The target is an N-acetyltransferase domain-containing protein from Listeriaceae.

Target sequence: MQIRLSVREDASSMVELEHLVWTPGTTPGNIHFDSEAEFLLKNPPGSKVVVVKEDKVIGILGYKSPIPLPSNKHVVELDIAVHPDYQREGIGQLLMDKMKEIAREKGYLKISLRVLSINQRAIRFYEKNGFKQEGLLEKEFIIDGKFVDDILMAYFL

Starting minibinder: MSPEEREAVNRREAREVVRRFLAAIERRDLERIARLLRAIRDDENPFIRLVYKVAEEPVEEFLYYARIGWMEDALEELRQKFERVLDYLEQ

Here is the predicted structure of the unmutated complex.
């Protein structure tokens, strides 16, 4: 297993992983890329951290500024995708440790994320990693005809 | 017209669209940026459709924050996205 920045050649495997992971149980929408060109234009080489096993991307860490204002520059928002077949191999933890390392190196003071209330596995993972709920957007989404809350969680450096 | 010639025409048209976005960004012309996005939403040119798919969310987010507090970093991020699209269309 290798952890590194994404390269152009990862695009196909990354698109496959994104399509597998971001479903109604983990996101309010269905993430779909119509082409590798679309994916690469939105996610250029070097913009993501990947975990690779046998030339297959099995984990993706993305991070960005959640609000494009100077007063928010100290905050970084993460998203972590782990291939369903590799959930118990510590890949999420590798990516989380890398996110905290990046945040320290770049001088961020807060790591934030959003997680659907129905994604209890992810919530427990973030709590284990020192994240605490800082907000709740009640009934923020309707997914399959049911209300789902959006949970705001944060880790302070 | 061959498929290759049709693609070349389509790429050229899409590059012109991207250059108009870049010019509007340079001038900080928020209304023009919004108009350009709306004008291309339903374009039949597959490369202009790609421009729309890449640009829609970043432009809408930028316009939202411009109304409540303008950010030079957000403008630069938007410019960089359109520059990447332009580079792709020049290949």
């Amino acid at each position: 297993m290798q952890i590194r920045l994404s390269v152009r050649e990862d695009a196909s495997s990354m698109v496959e992983l994104e399509h597998l992971v971001w479903t109604p149980g983990t996101t309010p929408g269905n993430i779909h890329f119509d082409s590798e060109a679309e994916f690469l234009l939105k996610n250029p080489p070097g913009s993501k951290v990947v975990v690779v096993k046998e030339d297959k991307v099995i984990g993706i860490l993305g991070y960005k500024s959640p609000i494009p204002l100077p007063s928010n520059k100290h905050v970084v928002e993460l998203d972590i995708a782990v291939h369903p077949d590799y959930q118990r191999e510590g890949i999420g933890q590798l990516l989380m440790d890398k996110m905290k390392e990046i945040a320290r190196e770049k001088g961020y003071l807060k790591i934030s994320l959003r997680v659907l209330s129905i994604n209890q596995r992810a919530i427990r993972f973030y709590e284990k990693n020192g994240f605490k709920q800082e907000g709740l957007l009640e009934k923020e989404f309707i997914i399959d005809g049911k209300f789902v809350d959006d949970i705001l969680m944060a880790y302070f450096l | 017209m061959s498929p290759e010639e049709r693609e070349a025409v389509n790429r050229r048209e899409a590059r012109e669209v991207v250059r108009r976005f870049l010019a509007a960004i340079e001038r900080r012309d928020l209304e023009r940026i919004a108009r350009l996005l709306r004008a291309i939403r339903d374009d039949e040119n597959p490369f202009i459709r790609l421009v729309y798919k890449v640009a829609e969310e970043p432009v809408e987010e930028f316009l939202y924050y411009a109304r409540i507090g303008w950010m030079e970093d957000a403008l630069e991020e938007l410019r960089q996205k359109f520059e990447r699209v332009l580079d792709y269309l020049e290949q």

All the structures and effects on binding described here come from computation, and none has been measured in an experiment.

Is there any binding benefit from changing the binder with Trp70→His/Leu75→Val? Yes, a predicted benefit. Neither position, both on helix 4, starts out in steady contact with the target. The smaller His70 now rests against the target's Leu69, while Val75 stays out of the interface. Elsewhere, the binder's Asp73 gains contact with target Leu69 and Pro70, and its Val54 with target Glu38. Removing the bulky tryptophan may let helix 4 settle closer, though the two changes can't be credited separately. Both are carried forward.

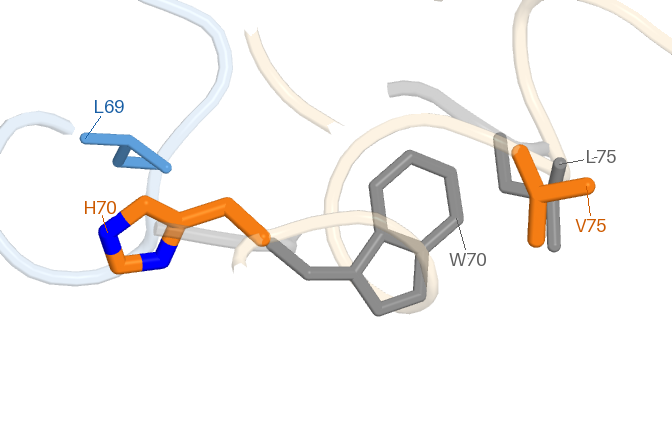
Trp70→His/Leu75→Val beside target Leu69, with old side chains in gray, new ones in orange and target residues in blue. Throughout, dashed lines are the polar contacts of just the one model drawn; only those that persist from model to model count as bonds in the text.

Up, down or flat: how does the Tyr65→Met/Tyr88→Leu variant affect binding? Far down, in the prediction. In the best design so far, Tyr65 on helix 3 lies against the target loop of Ile67, Pro68 and Leu69, and Tyr88 on helix 4 covers target Ala37 and Leu41. With both rings gone, the binder can't be placed reliably on the target. Methionine and leucine are still hydrophobic, so a broad, flat side chain may matter at one site or both. The tyrosines stay.

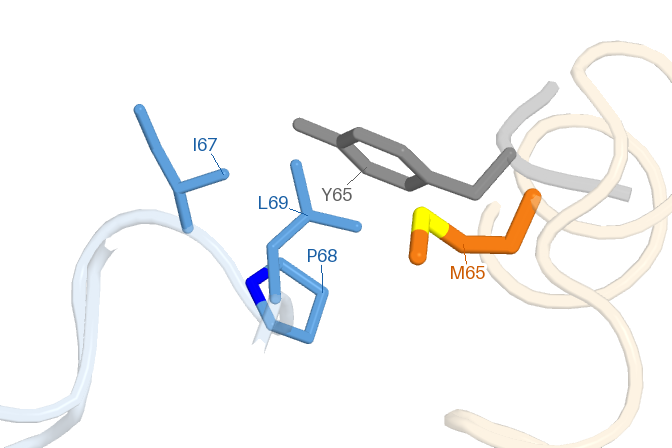
Tyr65→Met, shown with target Ile67, Pro68 and Leu69.

Is His70→Ser/Val85→Lys a gain-of-affinity pair? No, it sharply reduces predicted affinity and is dropped. These helix 4 positions had both touched target leucines, His70 meeting Leu69 and Val85 meeting Leu41, and the variant has no dependable bound arrangement. Serine may be too short to reach its partner, while lysine brings a charge to a nonpolar contact. Either could account for the loss.

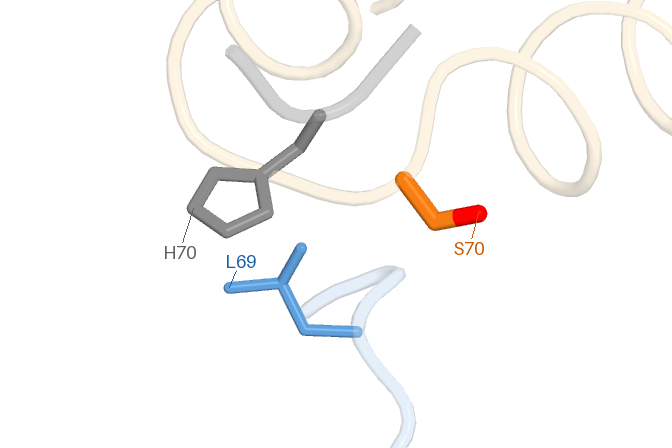
His70→Ser near target Leu69, with the variant laid onto the earlier design's pose.

Does binding get any help from Arg32→Glu/Ala39→Gly? Yes, it is predicted to improve, and this becomes the best design so far. Both positions are on helix 2, and neither has a lasting contact with the target before or after. The only shift at the interface is that binder Val54 loses its contact with target Glu38, so the contacts don't explain the gain.

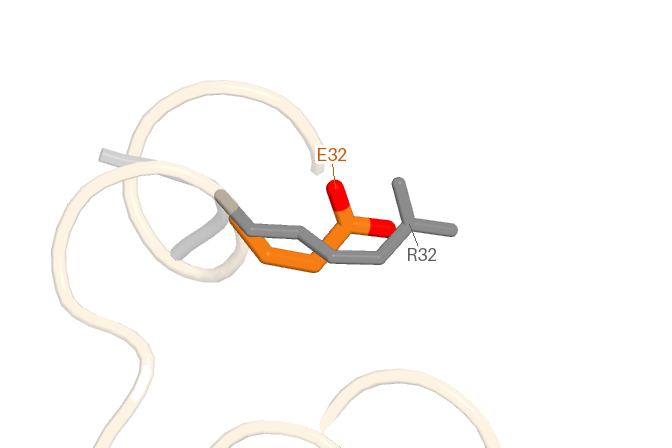
Arg32→Glu, with no target residue close enough to be drawn.

Does Lys53→His/Tyr65→Met send binding up, down or nowhere? Down, by a large computed margin. Lys53 on helix 3 lies against the target's Asp34 and Glu38 and forms salt bridges with them. Histidine, shorter and mostly uncharged, gives these up and has only a backbone hydrogen bond to target Lys42. Further along the helix, Met65 still reaches target Pro68 and Leu69 but loses Ile67, which the tyrosine touched. Both patches lose contacts, so both changes may contribute, and neither is kept.

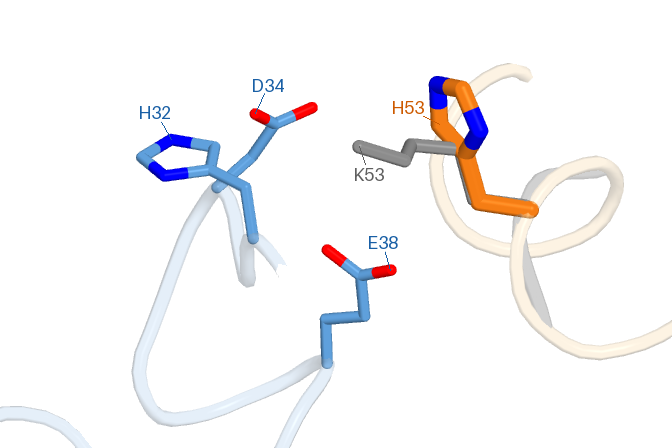
Lys53→His, shown with target His32, Asp34 and Glu38.

Does Lys53→His/Lys81→Leu raise affinity? No, modelled affinity falls, and the variant is set aside. The salt bridges of Lys53 vanish again, with His53 only grazing target Asp34, Glu38 and Lys42. On helix 4, Lys81 had no steady partner, and leucine there just brushes target Leu41. Binder Val54 picks up target Glu38 and Lys42, while binder Leu50 loses target Ala37. Both histidine variants fare poorly, which suggests that the salt bridges matter, although neither tests that change alone.

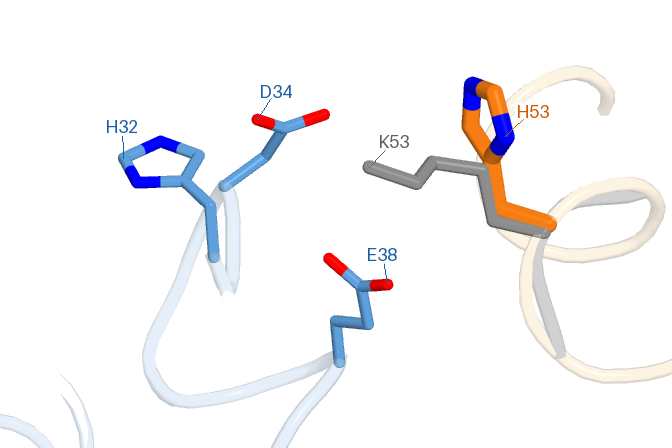
Lys53→His in this variant, beside target His32, Asp34 and Glu38.

Any binding benefit from Leu50→Ile/Tyr65→Glu? None. The pair is a serious predicted liability and is discarded. Leu50 on helix 3 nestles against target Ala37, Glu38 and Leu41, whereas isoleucine only skims Ser35, Ala37 and Leu41. The two side chains are the same size, but isoleucine branches closer to the backbone and may fit this surface less well. Meanwhile, Glu65 keeps only Pro68 from the target loop that tyrosine covered, and its charge is probably a poor match for those nonpolar residues.

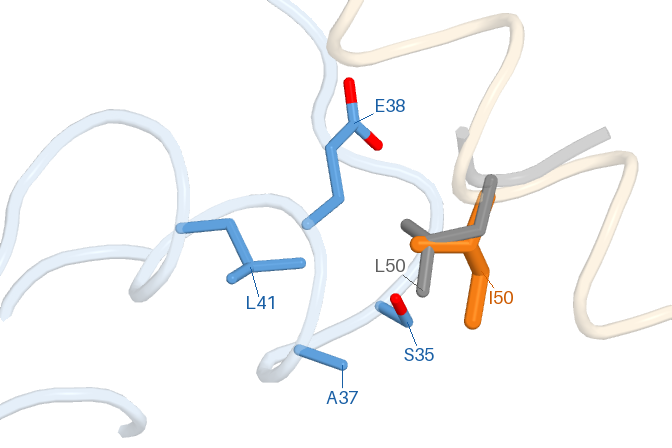
Leu50→Ile among target Ser35, Ala37, Glu38 and Leu41.

Up, down or flat for Arg84→Val? Predicted binding goes down. Arg84 on helix 4 leans against target Leu41 and Pro44, but valine makes only a glancing contact with Leu41. A new hydrogen bond from binder Lys81 to the backbone of target Leu41 doesn't make up the difference. Arginine's long side chain can supply packing surface as well as charge, and that reach seems to be what valine lacks. Arg84 stays.

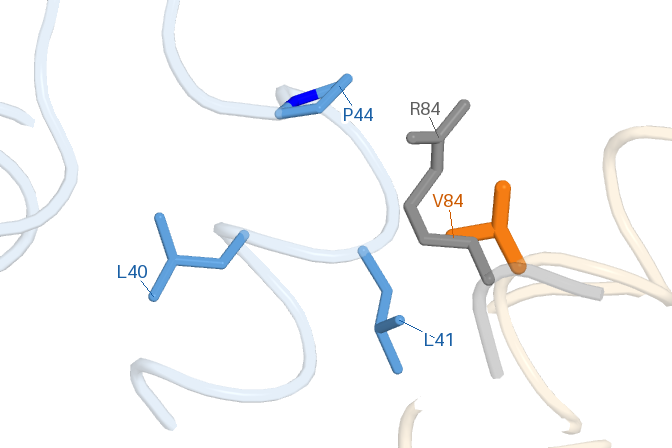
Arg84→Val, shown with target Leu40, Leu41 and Pro44.

Is Met1→Leu a gain-of-affinity change? No, computed affinity is essentially unchanged. The binder's first residue sits in a loop and makes no steady contact with the target as either amino acid, so the swap has little to act on. The best design so far keeps its methionine.

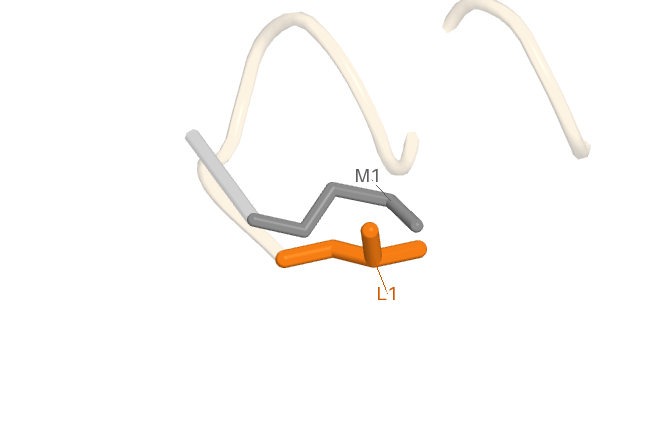
Met1→Leu, with no target residue near enough to show.

Is anything gained from Glu90→Ser? No benefit and no harm to speak of, according to the prediction. This position near the end of helix 4 engages the target with neither glutamate nor serine, so its charge appears to matter little to the interface. The change is not adopted.

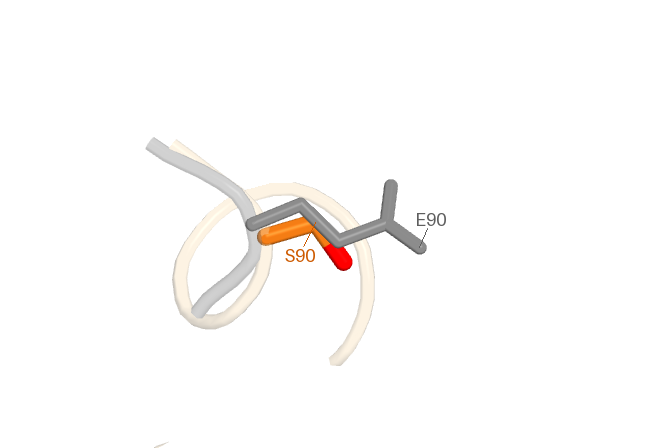
Glu90→Ser, with no target residue within drawing distance.

Which way does binding move with Leu50→Tyr/Lys53→Glu? Steeply down, as modelled, and the pair is rejected. Leu50 had fitted against target Ala37, Glu38 and Leu41, and Lys53 had paired with target Asp34 and Glu38. The variant yields no trustworthy complex, so its contacts can't be read. Plausibly, tyrosine crowds a site suited to leucine, while glutamate turns attraction to the acidic patch into repulsion.

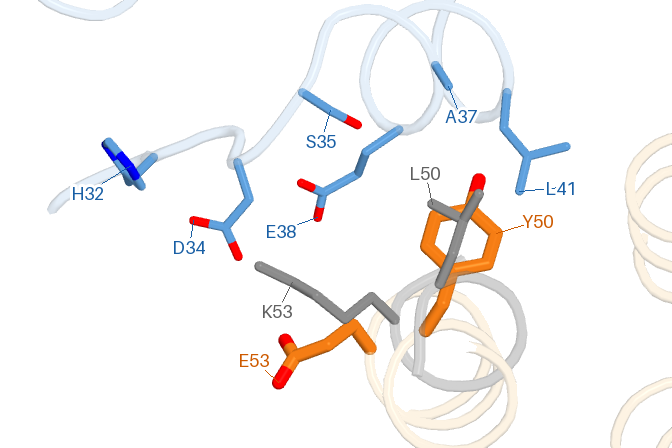
Leu50→Tyr/Lys53→Glu, shown with target His32, Asp34, Ser35, Ala37, Glu38 and Leu41.

Does affinity improve with Phe47→Glu/His70→Trp? No, it is predicted to drop. Position 47 on helix 3 has no regular contact with the target in either form, and the restored Trp70 touches target Leu69, as histidine did. The contacts therefore offer no clear explanation. Tryptophan's bulk may be less suitable here, or losing phenylalanine may disturb the binder's own packing. Phe47 and His70 remain.

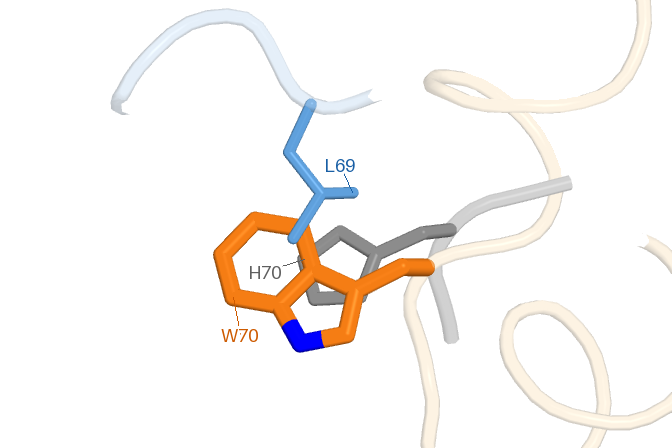
His70→Trp next to target Leu69.

Does Lys81→Leu/Val85→Lys bring any binding benefit? None. It is a major liability in the prediction and is left behind. On helix 4, Lys81 had no steady target contact, while Val85 sat against target Leu41. After the changes, the binder's position on the target is uncertain. The same happened in the other variant containing Val85→Lys, which points to a charge beside target Leu41 as the likely problem, though that change is not tested by itself.

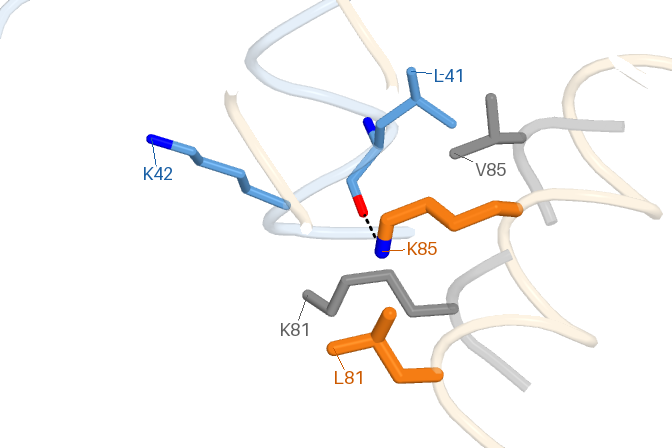
Lys81→Leu/Val85→Lys beside target Leu41 and Lys42.

Up, down or flat: what does Ala74→Val do to binding? Up, the prediction says. Ala74 on helix 4 had no steady contact with the target, and valine reaches target Pro68. Its extra methyl groups probably fill a small space beside the proline ring, extending the nonpolar contact that binder Tyr65 and His70 already make with this loop. As the only change, it can take the credit, and it joins the best design so far.

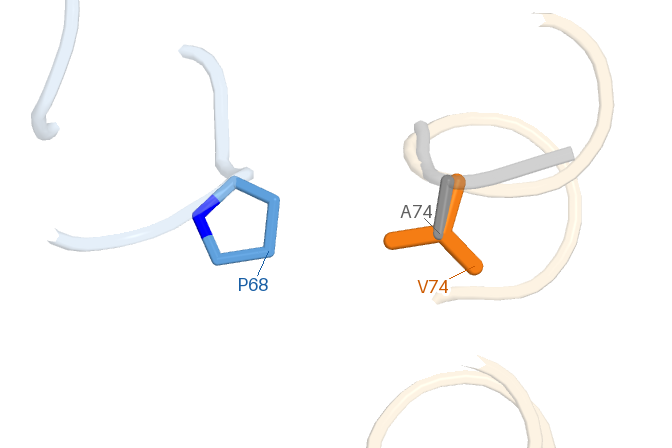
Ala74→Val next to target Pro68.

Is Leu50→Glu/Tyr65→Phe a gain-of-affinity pair? No, expected affinity falls a long way, and neither change is kept. Glu50 trades leucine's snug fit against target Ala37, Glu38 and Leu41 for a negative charge close to that same Glu38. Binder Lys53 also stops lying against Glu38. Phe65 preserves the tyrosine's contacts with target Ile67, Pro68 and Leu69, so repulsion at position 50 is the likelier cause, though a role for the missing hydroxyl can't be excluded.

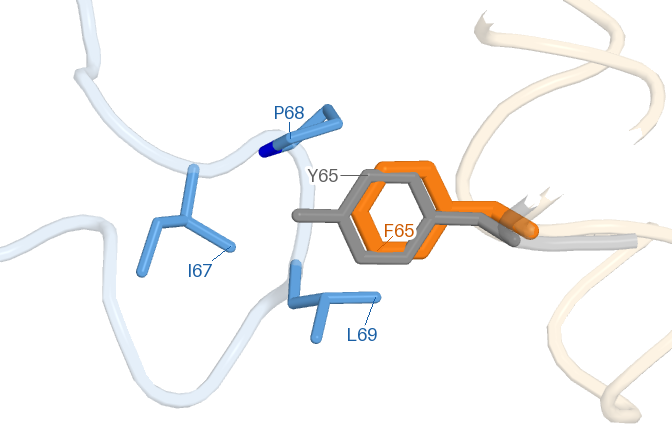
Tyr65→Phe, shown with target Ile67, Pro68 and Leu69.

The best design overall carries Arg32→Glu/Ala39→Gly/Trp70→His/Ala74→Val/Leu75→Val. It is predicted to bind far better than the starting design, and its interface is modelled with confidence.

Final sequence: MSPEEREAVNRREAREVVRRFLAAIERRDLEEIARLLRGIRDDENPFIRLVYKVAEEPVEEFLYYARIGHMEDVVEELRQKFERVLDYLEQ

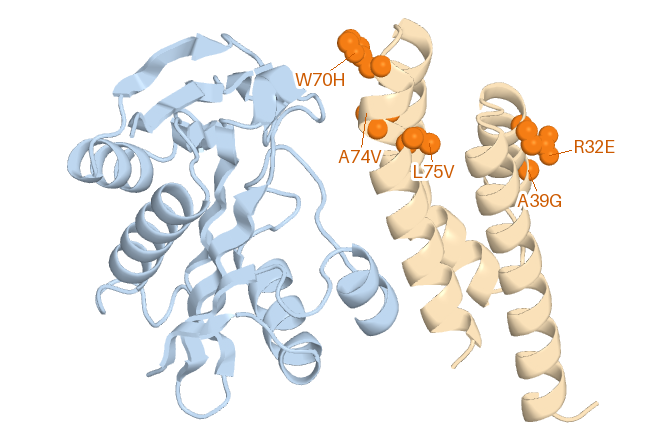
The whole final complex, with the target in pale blue, the binder in pale orange and the side chains that differ from the start as orange spheres.

The predictions favor a binder whose helices 3 and 4 cover two patches on this target. The first centers on target Leu41, which is surrounded by the binder's Leu50, Val54, Arg84, Val85 and Tyr88. The preferred set has leucine at 50, compact nonpolar residues at 54 and 85, a side chain at 84 long enough to reach target Pro44, and a ring at 88 over target Ala37. Beside them, a long, positively charged residue at 53 pairs with target Asp34 and Glu38.

The second patch runs from target Ile67 to Pro70. Here the predictions favor an aromatic ring at binder position 65, histidine at 70 and valine at 74, with the binder's Glu61 and Asp73 adding contact. Among the interface positions, only the preferences at 74 and 84 rest on single changes, and the others are inferred from paired changes or modelled contacts.

The same predictions argue against putting negative charge at binder positions 50 or 53, near the target's acidic residues, or placing charges against its nonpolar surfaces at binder positions 65 or 85. They also disfavor shortening Lys53 or Arg84, and trading the interface tyrosines for side chains without a ring.